Scientist: Our target is archease from a Deltaproteobacteria bacterium. The site spans an N-terminal strand, the end of a helix and nearby loops, and the binder is a nanobody, with each chain numbered sequentially.

Target: MADHSFEEHVGEVRLLVRAGTLAELFAESGRALAELMTDAAGAPTGATEHVVVRARDREALLVEWINELVYRSETRKKVYTEFDVERVDDHELSVAAHGVDATDLRTAVKAATFHDLRIDEGPEGFRASVVLDV

Starting nanobody: QVKLQQSGGGLVQPGGSLRLSCAASESGVLIPRGGWYRQAPGNQRELVATINFGGNAKYADSVKGRFTISRDNAKNTVYLQMNNLEPGDTAVYYCNLKIYPGGGPAENYWGQGTQVTVSS

Colleague: All structures and binding changes here are computed predictions, not laboratory measurements.

Scientist: What does P32D, in the nanobody's CDR1, do?

Colleague: Predicted affinity decreases sharply. Pro32 rests against the target's Glu35, and the variant has no reliable binding pose. Aspartate probably repels that glutamate, and the loop may miss proline's rigidity.

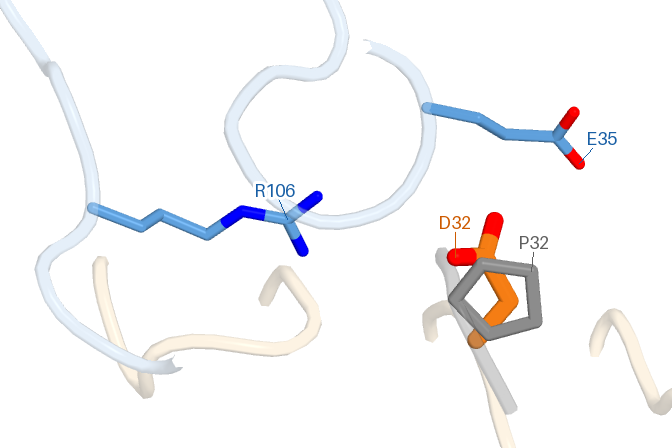
P32D beside target Glu35 and Arg106, with the old side chain gray, the new one orange and target residues blue. Each close-up shows one of several predicted models, with close polar atoms joined by dashes; the discussion ignores those that don't recur across predictions.

Scientist: And R33P next door?

Colleague: It is expected to reduce affinity greatly. Arg33 forms a salt bridge with target Asp39, which proline cannot supply, and no convincing complex emerges. The starting design remains the current lead.

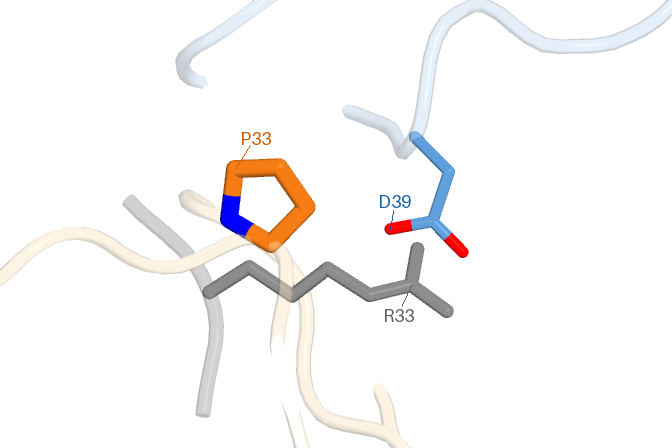
R33P beside target Asp39.

Scientist: What about L30I, also in CDR1?

Colleague: Predicted affinity increases, making this the current lead. Leu30 touches target Phe6, Val13 and Leu36, whereas Ile30 lies along the strand at Phe6, Glu7 and Glu8. The binder's Phe53 gains contact with target Val13. Better packing may outweigh the backbone hydrogen bonds lost by binder Gly28 and Gly103.

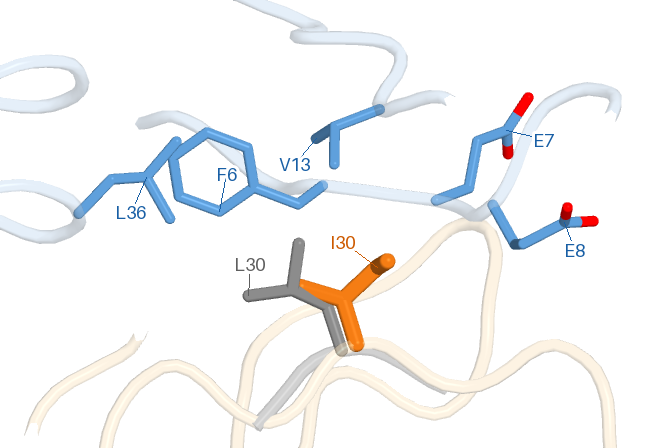
L30I among target Phe6, Glu7, Glu8, Val13 and Leu36.

Scientist: Then I30Y at the same position?

Colleague: That mutation is expected to reduce affinity severely. Isoleucine fits against the target strand, but with tyrosine the nanobody cannot be placed reliably. The ring is probably too bulky, and Ile30 stays.

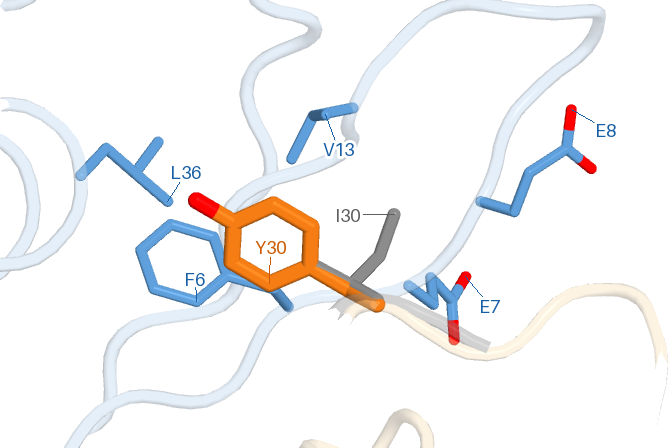
I30Y laid onto the earlier pose, with target Phe6, Glu7, Glu8, Val13 and Leu36.

Scientist: The next step pairs G28R in CDR1 with N52T in CDR2. What happens?

Colleague: The pair is expected to enhance affinity, and both carry forward. Gly28 only grazes target Glu8, while Arg28 makes a salt bridge with it. Asn52 hydrogen-bonds to the backbone of target Met37; Thr52 instead nestles against Met37 and Thr38. Binder Gly54 gains a backbone hydrogen bond with target Leu36, and binder Asn56 trades its bond to the target backbone at Asp104 for one at Met37. Neither mutation can be credited alone.

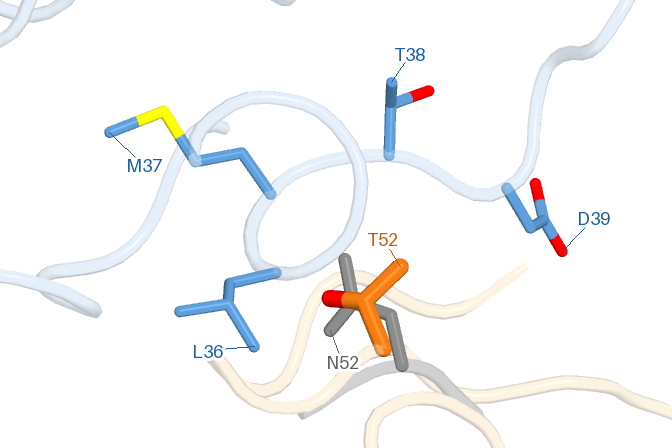
N52T beside target Leu36, Met37, Thr38 and Asp39.

Scientist: How does F53D in CDR2 fare?

Colleague: There is a large decrease in predicted affinity. Phe53 sits against the target's nonpolar Val13, Leu36 and Val134, and the aspartate variant finds no dependable pose. Burying a charge there is likely costly.

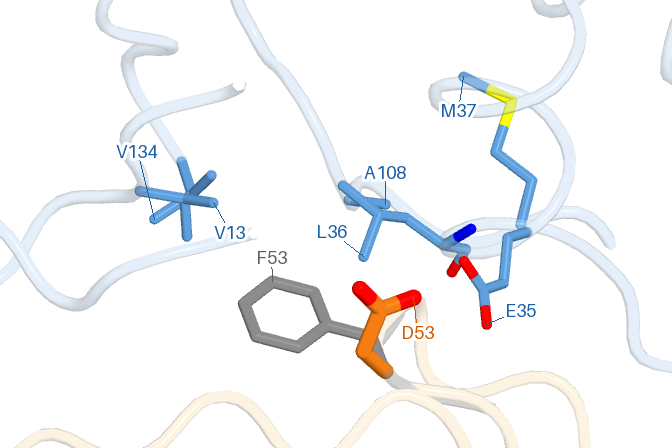
F53D laid onto the earlier pose, with target Val13, Glu35, Leu36, Met37, Ala108 and Val134.

Scientist: And R28P with T52P?

Colleague: Predicted affinity decreases steeply, so neither is kept. Pro28 loses the salt bridge to target Glu8. Pro52 still touches target Met37 and Thr38, but binder Asn56 loses its hydrogen bonds to the target backbone at Met37 and Arg106. The missing charge, a strained CDR2 or both could be responsible.

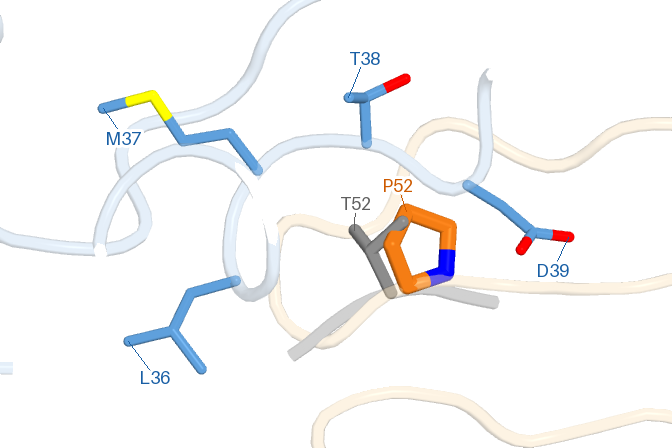
T52P beside target Leu36, Met37, Thr38 and Asp39.

Scientist: What does G54A do in CDR2?

Colleague: It is expected to enhance affinity and joins the current lead. Ala54 keeps glycine's backbone bond with target Leu36 and adds contact with Met37, Arg106, Thr107 and Ala108. Binder Thr52 and Phe53 also gain hydrogen bonds to the target backbone, at Met37 and Leu36 respectively. The methyl group seems to fill a small hollow and settle the loop.

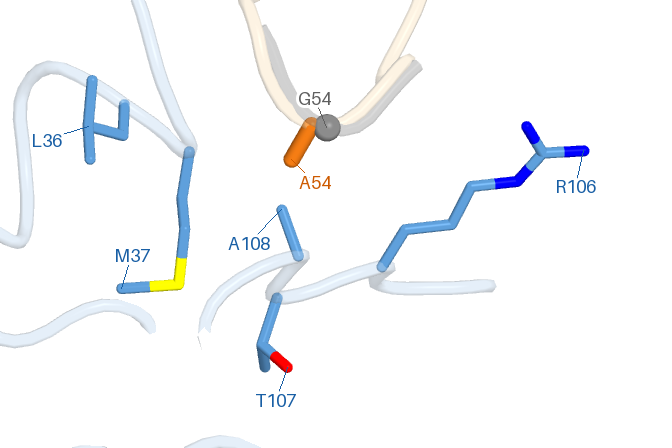
G54A among target Leu36, Met37, Arg106, Thr107 and Ala108.

Scientist: How about P32S together with N56Y in CDR2?

Colleague: Predicted affinity decreases. Ser32 keeps proline's contact with target Glu35 and adds a hydrogen bond. Tyr56, however, gives up asparagine's bonds to the target backbone and leans on target Asp39 and Asp104, while binder Ala54 loses touch with target Arg106 and Thr107. Those losses may dominate, though this step doesn't separate the mutations.

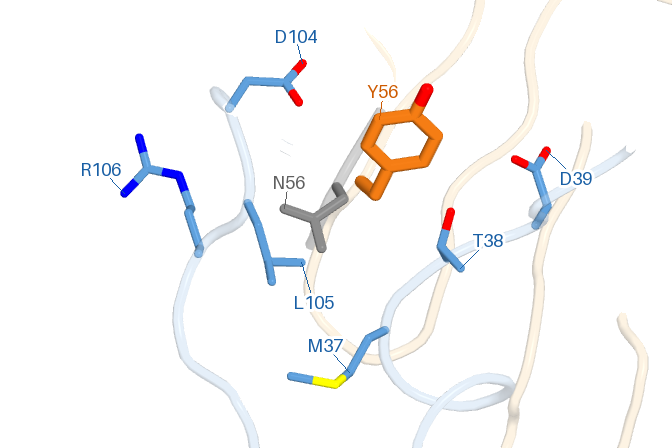
N56Y among target Met37, Thr38, Asp39, Asp104, Leu105 and Arg106.

Scientist: And I30D with N56W?

Colleague: They are expected to reduce affinity greatly, leaving no trustworthy pose. Aspartate puts a charge where Ile30 meets target Phe6, Val13 and the acidic Glu7 and Glu8. Tryptophan replaces the compact amide that bonds to the target backbone. Either could be damaging.

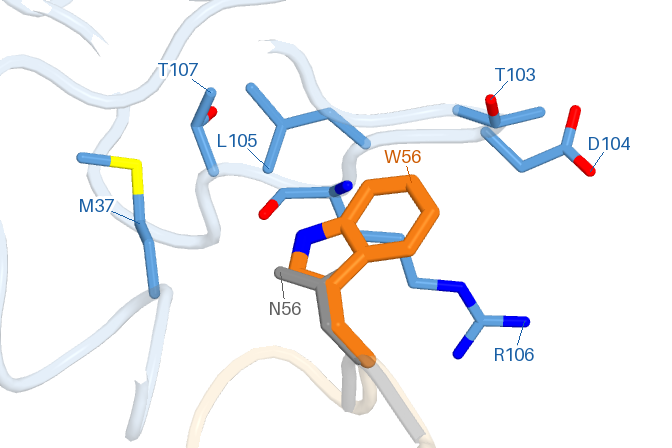
N56W laid onto the earlier pose, with target Met37, Thr103, Asp104, Leu105, Arg106 and Thr107.

Scientist: What about G103H in CDR3?

Colleague: Predicted affinity is essentially unchanged, and glycine stays. The backbone of Gly103 hydrogen-bonds to target Glu7 in the current lead, whereas His103 merely brushes that residue. This bond apparently contributes little.

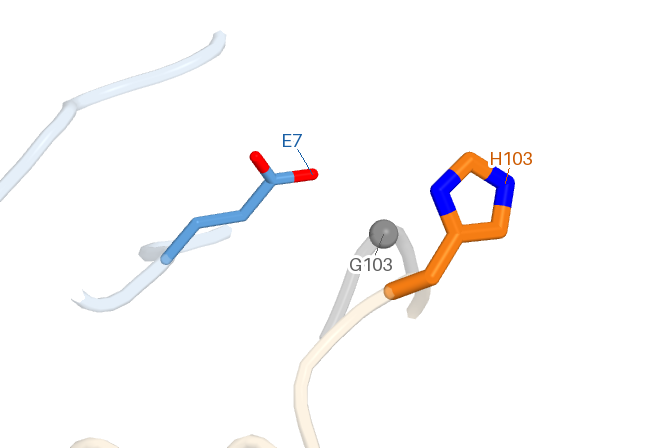
G103H beside target Glu7.

Scientist: What comes of T50N with A54M, both in CDR2?

Colleague: A large decrease in predicted affinity. Asn50 preserves threonine's hydrogen bond to target Asp39. Met54 retains the backbone bond with target Leu36 and reaches Val109, but leaves Arg106. Binder Phe53 loses its backbone bond with target Leu36 and its contact with Val134, and binder Asn56 no longer rests against target Arg106. Methionine may wedge the loop out of place, but T50N could contribute too.

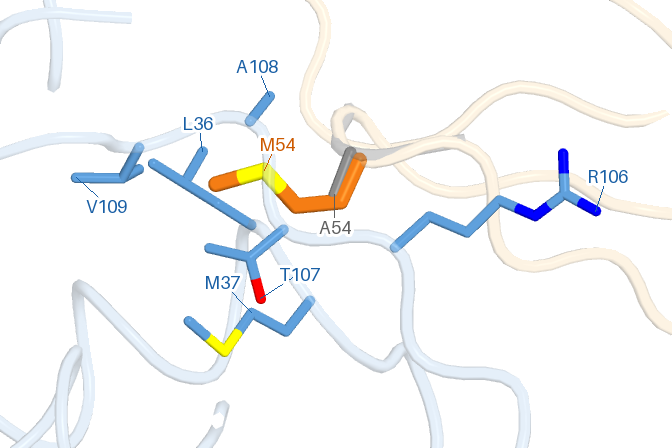
A54M among target Leu36, Met37, Arg106, Thr107, Ala108 and Val109.

Scientist: And G55S with N56D, in the same loop?

Colleague: This step is expected to reduce affinity. Ser55, like glycine, hardly meets target Arg106. Asp56 hydrogen-bonds to target Thr38 instead of the Met37 and Arg106 backbone, perhaps because it lacks asparagine's donor group. Binder Thr50 also loses its bond to target Asp39, and binder Ala54 its contact with target Arg106 and Thr107. Serine's share is unknown.

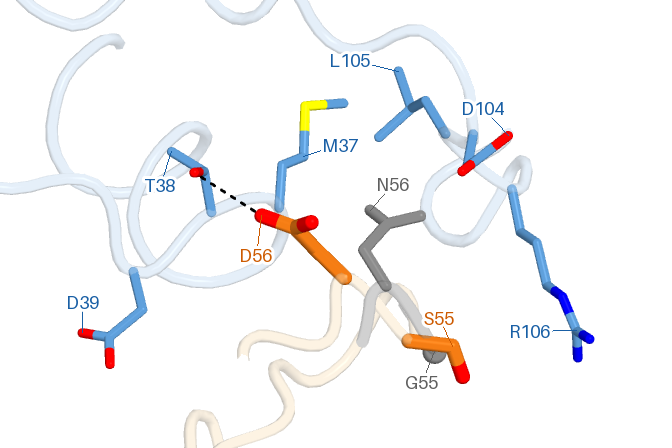
G55S and N56D among target Met37, Thr38, Asp39, Asp104, Leu105 and Arg106.

Scientist: What does T52S do?

Colleague: Predicted affinity holds about level, so Thr52 remains. In the current lead it hydrogen-bonds to the target backbone at Leu36 and Met37. Serine keeps the Met37 bond and still lies against Met37 and Thr38, though binder Ala54 loses contact with Met37. A small hydroxyl side chain seems sufficient.

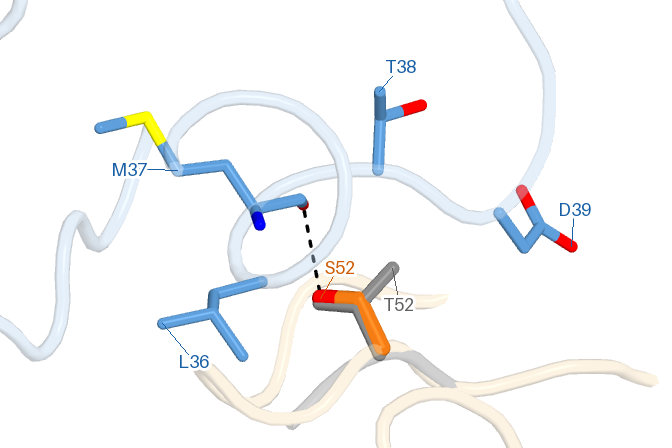
T52S beside target Leu36, Met37, Thr38 and Asp39.

Scientist: And T52Q?

Colleague: Here predicted affinity decreases. Glutamine abandons threonine's hydrogen bonds and reaches target Asp39, bonding to its side chain and backbone. Binder Phe53 and Ala54 lose their backbone bonds with target Leu36, suggesting that the longer side chain displaces the loop.

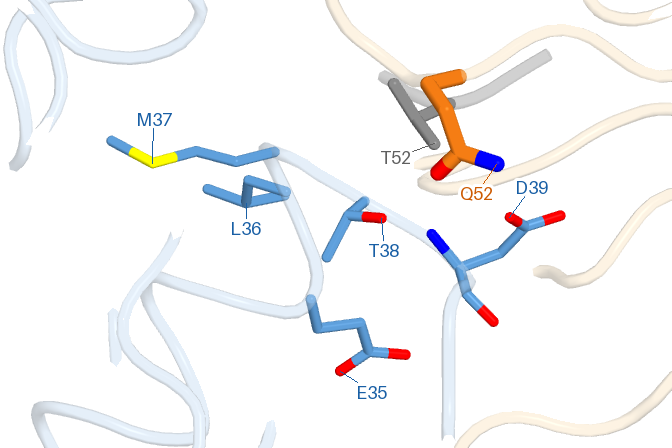
T52Q beside target Glu35, Leu36, Met37, Thr38 and Asp39.

Scientist: Which design comes out best overall?

Colleague: The one carrying G28R, L30I, N52T and G54A. Its predicted affinity is far above the starting design's, and its interface is modelled with confidence.

Final nanobody: QVKLQQSGGGLVQPGGSLRLSCAASESRVIIPRGGWYRQAPGNQRELVATITFAGNAKYADSVKGRFTISRDNAKNTVYLQMNNLEPGDTAVYYCNLKIYPGGGPAENYWGQGTQVTVSS

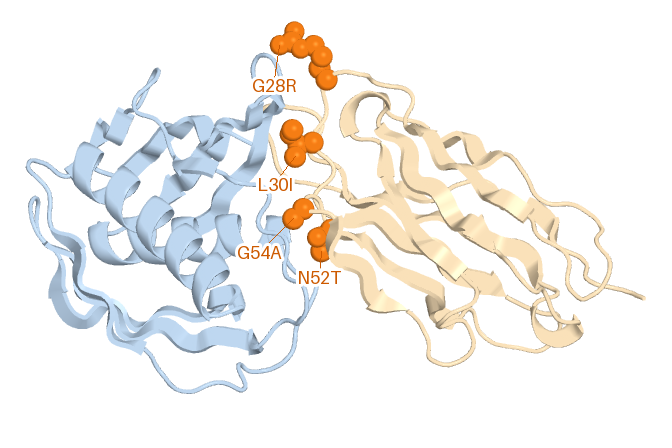
The final complex, with the target pale blue, the binder pale orange and side chains that differ from the start as orange spheres.

Scientist: So what does this target want from a binder?

Colleague: The predictions favor a CDR2 fitted closely to the backbone at the end of the target's helix. That means a small hydroxyl residue at binder position 52, Phe53 on the nonpolar patch, a compact alanine at 54, and Asn56 bonding to the target backbone. In CDR1 they favor isoleucine at 30 against the strand, with Pro32 and Arg33 retained.

The target's acidic residues find complementary partners: its Glu8 pairs with binder Arg28, although that mutation's benefit is never isolated; its Asp39 with binder Thr50 and Lys58; and its Glu35 with binder Lys98 and Tyr100.

The predictions disfavor aspartate at binder positions 32 and 53, proline at 33, tyrosine at 30 and glutamine at 52. Paired mutations suggest, less firmly, avoiding bulk at 54 and leaving Asn56 in place. New side-chain contacts seem a poor trade for CDR2's hydrogen bonds to the target backbone around Leu36 and Met37.